The site on this DUF982 domain-containing protein, from an unclassified Chelativorans, poses a problem of mixed chemistry. Its largely helical surface sets methionine, leucines and cysteines beside charged arginines and a glutamate, all of which a binder must accommodate together. Every structure and outcome here is computed, with no affinity measurement behind it.

Target sequence: MSIGSWNSPVSVHAGRHGSTRCLVGDTMRAAEILTSHWPSHAFRGPKYTAACRACRDVLVGDAAPEIARQAFIEAAEEADILAR

Starting minibinder, 93 residues: NKRFFKELKLEFLEVFLSFEAYLERRERSREKEGEEEEEHAAEASRSLYRLRAILYLVYQEFREFMSNGEEDEETVEMIREYVEELKELRRRA

In silico complex, binder last:
């Protein structure tokens, strides 16, 4: 059972080389992408940091899952790893 | 100043490692007590997995902040805030 499930999943290019297309449907999966599967070449800027904060706020119960979803999308856009 | 900055970085890492060790102790304690119901074991495992994810998210925020931050008064204060966040998370766990 996933904490922070999203109604609409987000697809990203993840893994060390960005070669794996991952479907991200909850905040726990987003956290895994951010901490363990963010491509080594992908940019980690202000939106990446904001996504980390949003995800942990959701996981501690201080924010709605949609907050993490939106922040994750913005981080993925900033890093150019958002998939269609 | 570099010396004070370095000491705060070490404090963050010490608190981080302490929290990680705490989570490991909780996991071992759960296993040692031999939880009899699969549902309880699954809930405990999910709870610990979630806390570990939170810990690593905070660690990653800290790493990115350190990569982009300058060694100045504002940076020192932000490191202190991360240290306090880890301590609070540990208290809530």
């Amino acid at each position: 059972m996933s904490i922070g499930s999203w109604n609409s999943p987000v697809s990203v290019h993840a893994g060390r080389h960005g070669s794996t297309r991952c479907l991200v449907g909850d905040t726990m999966r987003a956290a895994e992408i951010l901490t363990s599967h963010w491509p080594s070449h992908a940019f980690r800027g202000p939106k990446y940091t904001a996504a980390c904060r949003a995800c942990r706020d959701v996981l501690v119960g201080d924010a709605a899952p949609e907050i993490a979803r939106q922040a994750f999308i913005e981080a993925a856009e900033e890093a150019d790893i958002l998939a269609r | 100043n570099k010396r004070f900055f370095k000491e705060l970085k070490l404090e963050f890492l010490e608190v981080f490692l302490s929290f990680e060790a705490y989570l490991e102790r909780r996991e071992r304690s759960r296993e040692k007590e031999g939880e009899e119901e699969e549902e309880h074991a699954a809930e405990a495992s999910r709870s610990l997995y979630r806390l570990r994810a939170i810990l690593y998210l905070v660690y990653q925020e800290f790493r990115e902040f350190m990569s982009n931050g300058e060694e100045d008064e504002e940076t020192v204060e932000m490191i202190r805030e991360y240290v306090e966040e880890l301590k609070e998370l540990r208290r809530r766990a």

The binder's second helix supplies most of the starting contacts, while its third reaches target Arg53 and Arg56. Each candidate is built on, and compared with, the best design so far, called the baseline. Swaps always name binder residues.

## Candidate 1: R46M/L57Y/V58E

Binder Arg46 has no steady contact, Val58 touches target Arg56, and Leu57 nestles among target Ala31, Leu34, Thr35, Cys52, Cys55 and Arg56. With these swaps applied, predicted binding is greatly reduced. No reliable complex emerges. Tyrosine may overfill the leucine's space, though any of the three could be responsible.

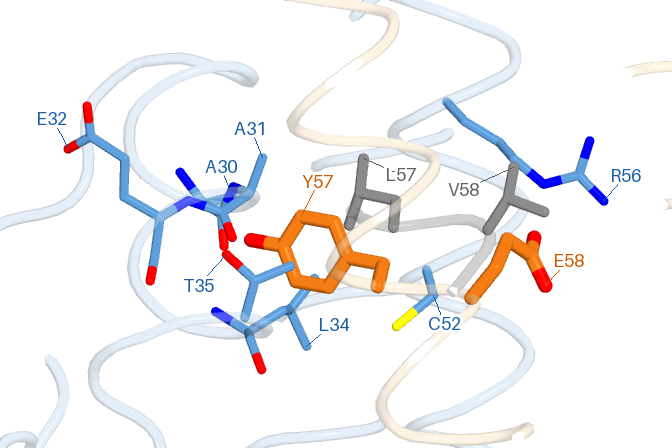
L57Y and V58E, overlaid on the earlier pose near target Ala31, Cys52 and Arg56, with old side chains gray, new ones orange and target residues blue. Throughout, dashed lines are the polar contacts of just the one model drawn; only those that persist from model to model count as bonds in the text.

## Candidate 2: I54M

Binder Ile54 rests against target Leu59 and Val60. The predicted change in binding is a large decrease. This swap alone leaves the docking uncertain, suggesting that the nonpolar patch suits branched isoleucine better than long, flexible methionine.

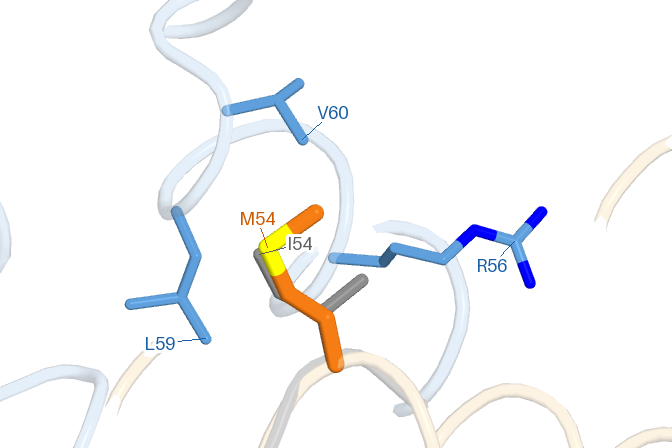
I54M beside target Arg56, Leu59 and Val60.

## Candidate 3: R50Q/L57M/E64Q

Binder Arg50 touches target Ile3 and Leu59, hydrogen-bonding to the latter's backbone. Leu57 occupies the site's centre, and Glu64 meets target Tyr48 and forms a salt bridge with Arg44. In the model, these swaps seem to hurt binding badly. No dependable pose remains, and with three anchors altered, the cause is unresolved.

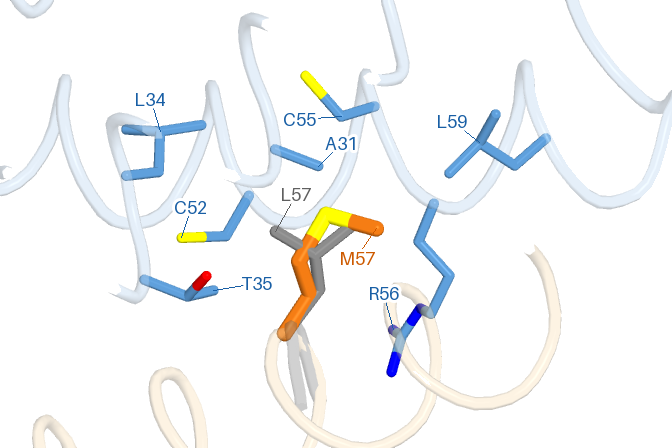
L57M among target Ala31, Leu34, Cys52 and Cys55.

## Candidate 4: R50N/Y82A/E85L

Binder Arg50 bonds to target Leu59's backbone, Tyr82 hydrogen-bonds to target Arg53, and Glu85 pairs with target Arg56. This variant is predicted to perform far worse than the baseline. Its placement is uncertain, perhaps because several polar links are stripped together.

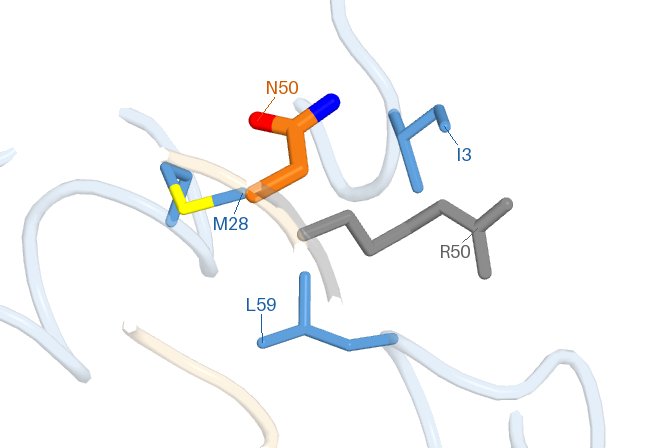
R50N near target Ile3, Met28 and Leu59.

## Candidate 5: L89Y

Binder Leu89, on the third helix, only grazes target Val60. With L89Y applied, predicted binding is enhanced. Tyrosine lies against Val60 and hydrogen-bonds to target Arg56, so its ring and hydroxyl plausibly serve a nonpolar and a polar neighbour at once. Binder Glu85 also gains a salt bridge with target Arg53, while Gln60 loses its hydrogen bond to target Tyr48. This becomes the baseline.

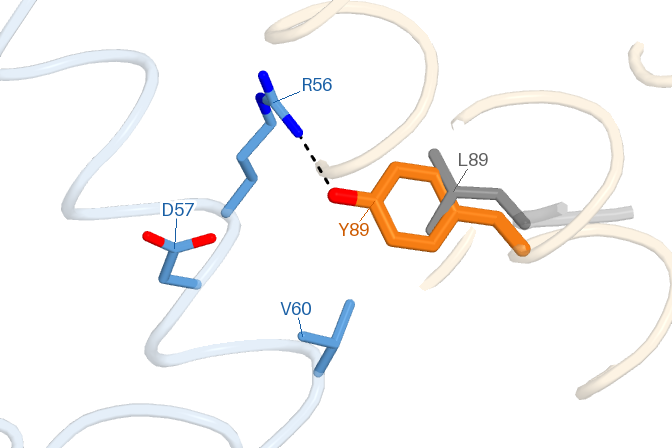
L89Y with target Arg56, Asp57 and Val60.

## Candidate 6: R50I/A53Q/Y89R

Binder Arg50 now touches target Met28 as well as Leu59, Ala53 touches Met28, and Tyr89 meets target Arg56 and Val60. The computed effect is a steep drop in binding. No trustworthy pose results. Placing arginine beside target Arg56 may cause repulsion, but the other swaps could matter too.

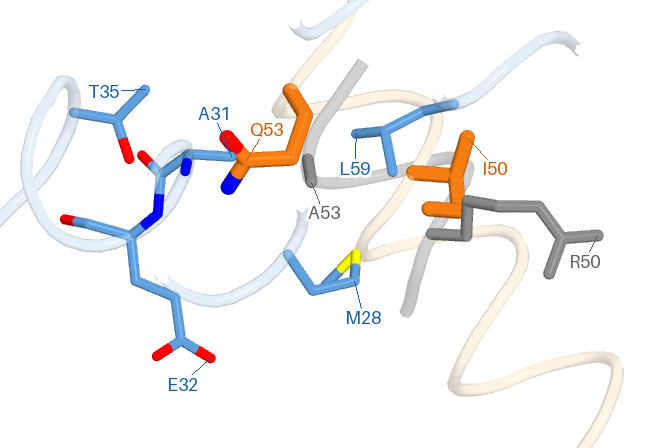
R50I and A53Q, overlaid on the earlier pose near target Met28, Glu32 and Leu59.

## Candidate 7: Q60Y

Binder Gln60 currently leans on target Thr35. The model suggests that Q60Y hurts binding. Tyrosine keeps Thr35 and adds target Tyr48, but binder Glu61 loses several contacts and binder Arg63 approaches the similarly charged target Arg44. The ring may disturb how the helix sits.

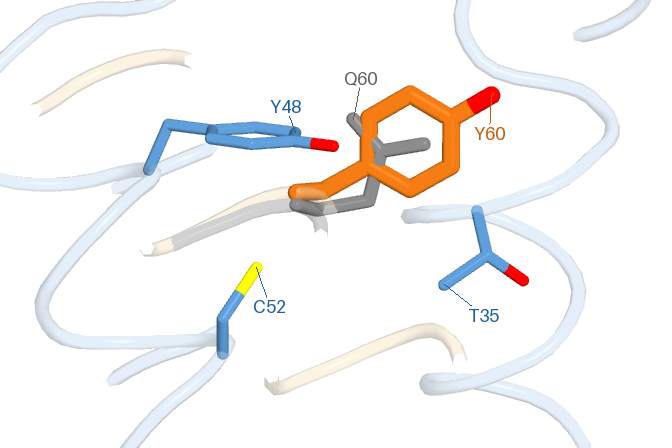
Q60Y among target Thr35, Tyr48 and Cys52.

## Candidate 8: E24R/A53L/E61I

Binder Glu24 has no steady contact, and Ala53 touches only target Met28. Glu61 meets target Thr49, Cys52, Arg53 and Arg56, with a hydrogen bond to Arg53's backbone and a salt bridge to Arg56. Against the target, this variant is predicted to outperform the baseline.

Binder Leu53 spans target Met28, Ala31 and Glu32, Ile61 rests on target Cys52 and Arg53, and Arg24 makes no lasting contact. Added nonpolar packing may outweigh the lost polar bonds, although no swap can be credited individually. All three join L89Y in the baseline.

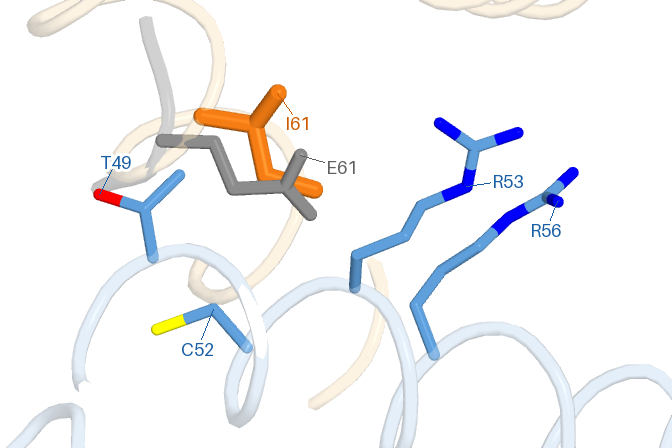
E61I beside target Thr49, Cys52, Arg53 and Arg56.

## Candidate 9: E64Q

Binder Glu64 now touches target Thr49. With E64Q applied, binding is expected to be reduced. Glutamine reaches target Tyr48 and Arg44, hydrogen-bonding to the latter's backbone. Those gains may not repay the loss of negative charge where binder Arg63 and target Arg44 lie close together.

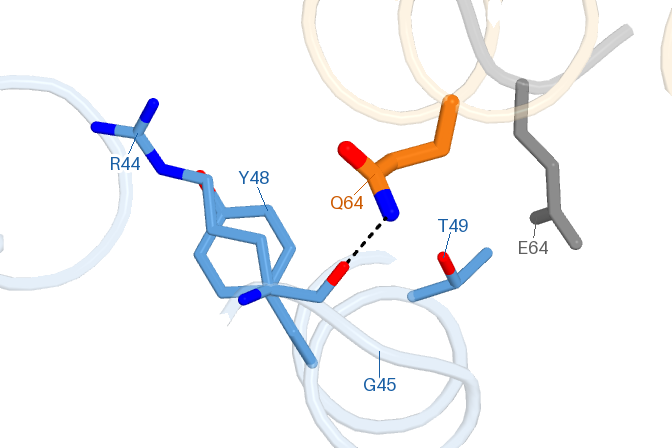
E64Q near target Arg44, Tyr48 and Thr49.

## Candidate 10: L53A/Y56F/I61F

Binder Leu53 covers target Met28, Ala31 and Glu32, Tyr56 touches target Thr35, and Ile61 meets target Cys52 and Arg53. The predicted change is a large decrease in binding. The model cannot settle on a complex. Lost packing at binder position 53, the missing hydroxyl at 56 or crowding at 61 could each contribute.

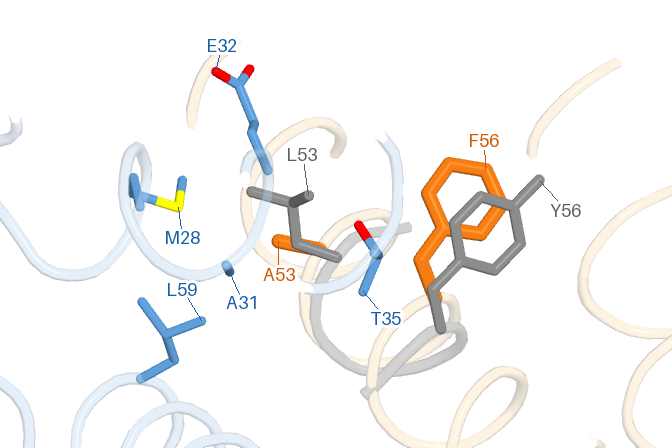
L53A and Y56F near target Met28, Ala31, Glu32 and Thr35.

## Candidate 11: Y56R

Binder Tyr56 lies against target Thr35. By computation, Y56R seems to hurt binding severely. Arginine retains that contact and even hydrogen-bonds to target Ser36, so the contacts explain little. A broad, uncharged ring may simply cover this spot better.

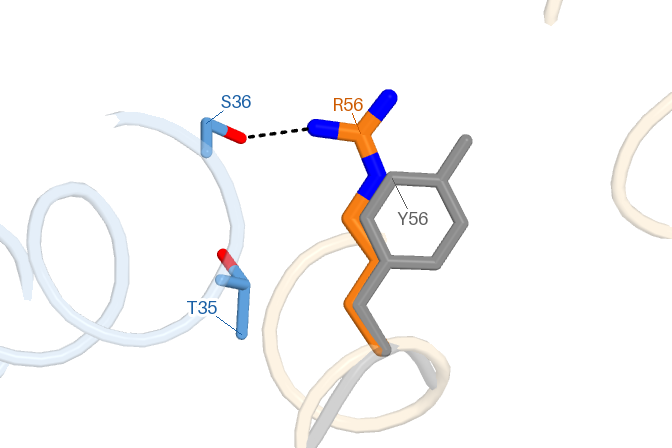
Y56R beside target Thr35 and Ser36.

## Candidate 12: R50K

Binder Arg50 touches target Met28 and hydrogen-bonds to Leu59's backbone. The R50K variant is predicted to perform about on par with the baseline. Lysine gives up both contacts and rests against Leu59, suggesting that a long, positive side chain suffices without that bond. The baseline keeps arginine.

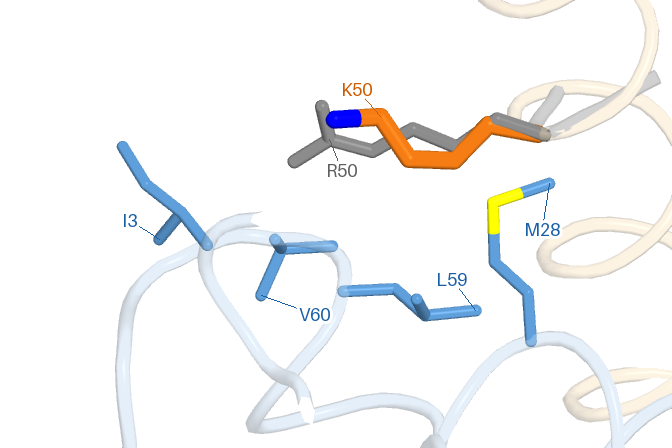
R50K among target Ile3, Met28, Leu59 and Val60.

## Candidate 13: R50W/L57Y/T75Q

Binder Arg50 contacts target Met28 and Leu59, Leu57 sits between the helices bearing target Ala31 and Cys55, and Thr75 just brushes target Arg53. With these swaps applied, modelled binding is sharply reduced. No convincing pose appears. Crowding is again plausible, but L57Y has not been tested alone.

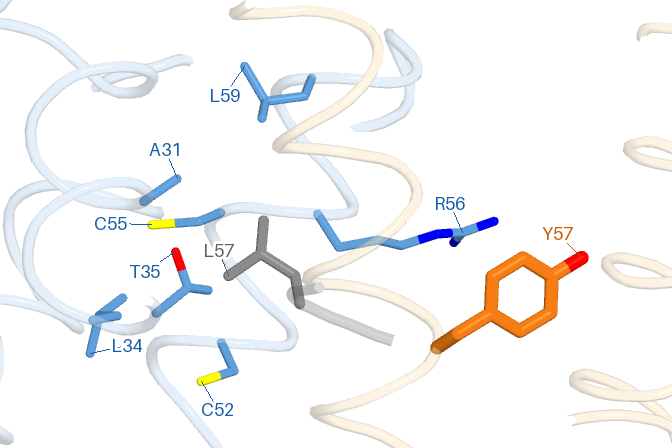
L57Y, overlaid on the earlier pose among target Ala31, Thr35, Cys52 and Cys55.

## Candidate 14: F19A

Binder Phe19, on the first helix, has no steady target contact. The computed change in binding is a large decrease. Alanine makes no contact either, yet binder Gln60 loses target Tyr48 and binder Met78 loses target Arg56. The phenylalanine may brace the binder's own fold.

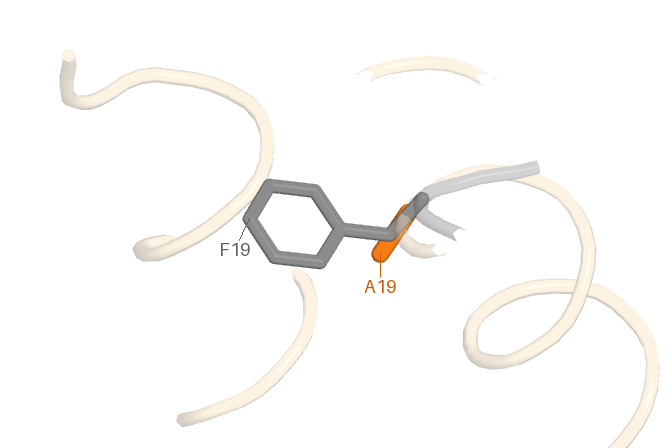
F19A, with no target residue close enough to draw.

## Candidate 15: T75W

Binder Thr75 makes only glancing contact with target Arg53. In the prediction, T75W seems to hurt binding. Tryptophan reaches target Thr49, which binder Glu64 loses, and other contacts shift. The large ring may displace useful packing.

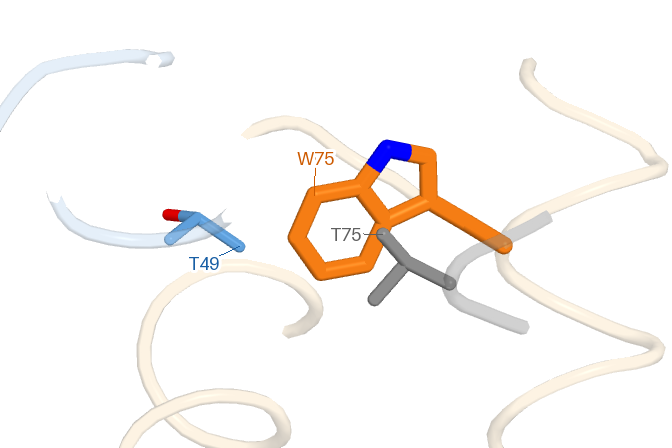
T75W beside target Thr49, with the old binder overlaid on the new pose.

## Candidate 16: E43R

Binder Glu43, on the second helix, has no lasting target contact. The E43R variant is predicted to perform worse than the baseline. Arginine finds no partner either, and the contacts offer no explanation. Reversing the charge might unsettle the binder or oppose the target's arginines from afar.

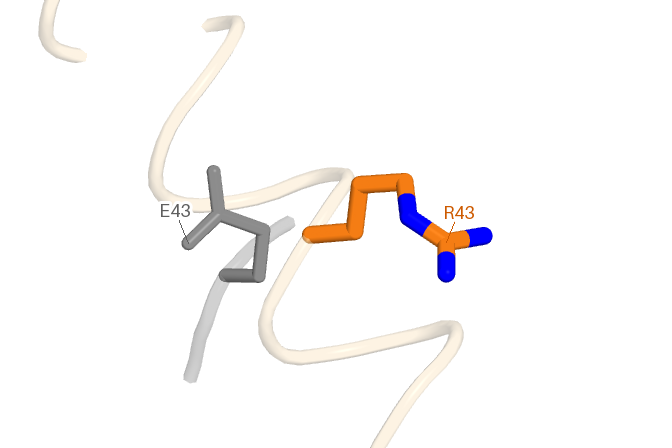
E43R, with no target residue near enough to show.

## Candidate 17: I61Y

Binder Ile61 sits against target Cys52 and Arg53. With I61Y applied, predicted binding is greatly reduced. Tyrosine keeps both, adds target Thr49 and hydrogen-bonds to Arg53's backbone. However, binder Arg50, Glu64 and Met78 each lose a contact, suggesting that the ring's bulk shifts the wider interface.

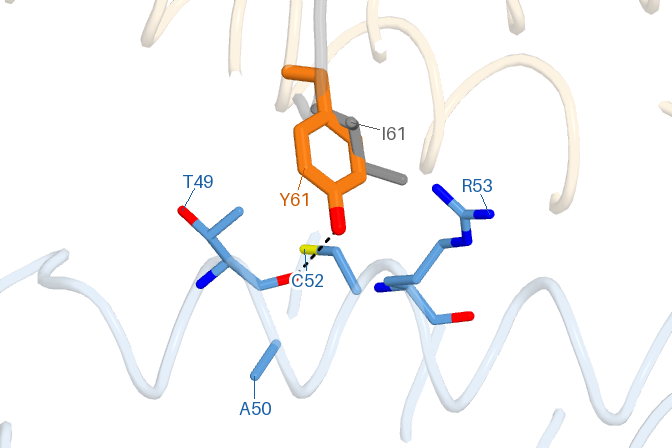
I61Y among target Thr49, Ala50, Cys52 and Arg53.

## What this target wants

The best design is candidate 8, carrying E24R/A53L/E61I/L89Y. It is predicted to bind far better than the start, with a confidently modelled interface.

Final sequence: NKRFFKELKLEFLEVFLSFEAYLRRRERSREKEGEEEEEHAAEASRSLYRLRLILYLVYQIFREFMSNGEEDEETVEMIREYVEELKEYRRRA

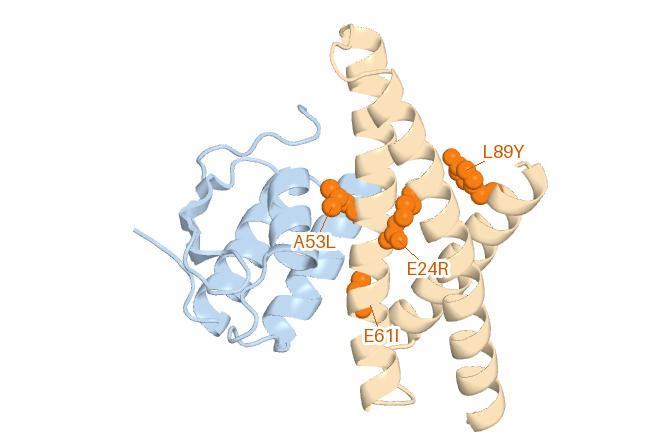
The final complex, with the target pale blue, the binder pale orange and side chains changed from the start as orange spheres.

The predictions favor a strip of medium-sized aliphatic side chains on the binder's second helix: Leu53 over target Met28 and Ala31, Ile54 against Leu59 and Val60, Leu57 between Ala31 and the cysteines, and Ile61 on Cys52 and Arg53. Support for Ile54 is direct, whereas Leu53 and Leu57 were only changed alongside other residues.

Around that strip, they favor arginine or lysine at binder position 50, tyrosine at 56, glutamine at 60 and glutamate at 64. In the final model, binder Tyr49 hydrogen-bonds to target Glu32, while binder Glu74 and Met78 engage target Arg53 through charge and packing respectively. Tyrosine is favored at binder position 89, although its contacts are not among the final model's steady ones.

The predictions disfavor the bulky rings tried at binder positions 60, 61 and 75, methionine at 54, arginine at 43 or 56, and trimming Phe19. Extra contacts or hydrogen bonds at one position often accompany weaker predicted binding, so each swap needs judging across the whole interface.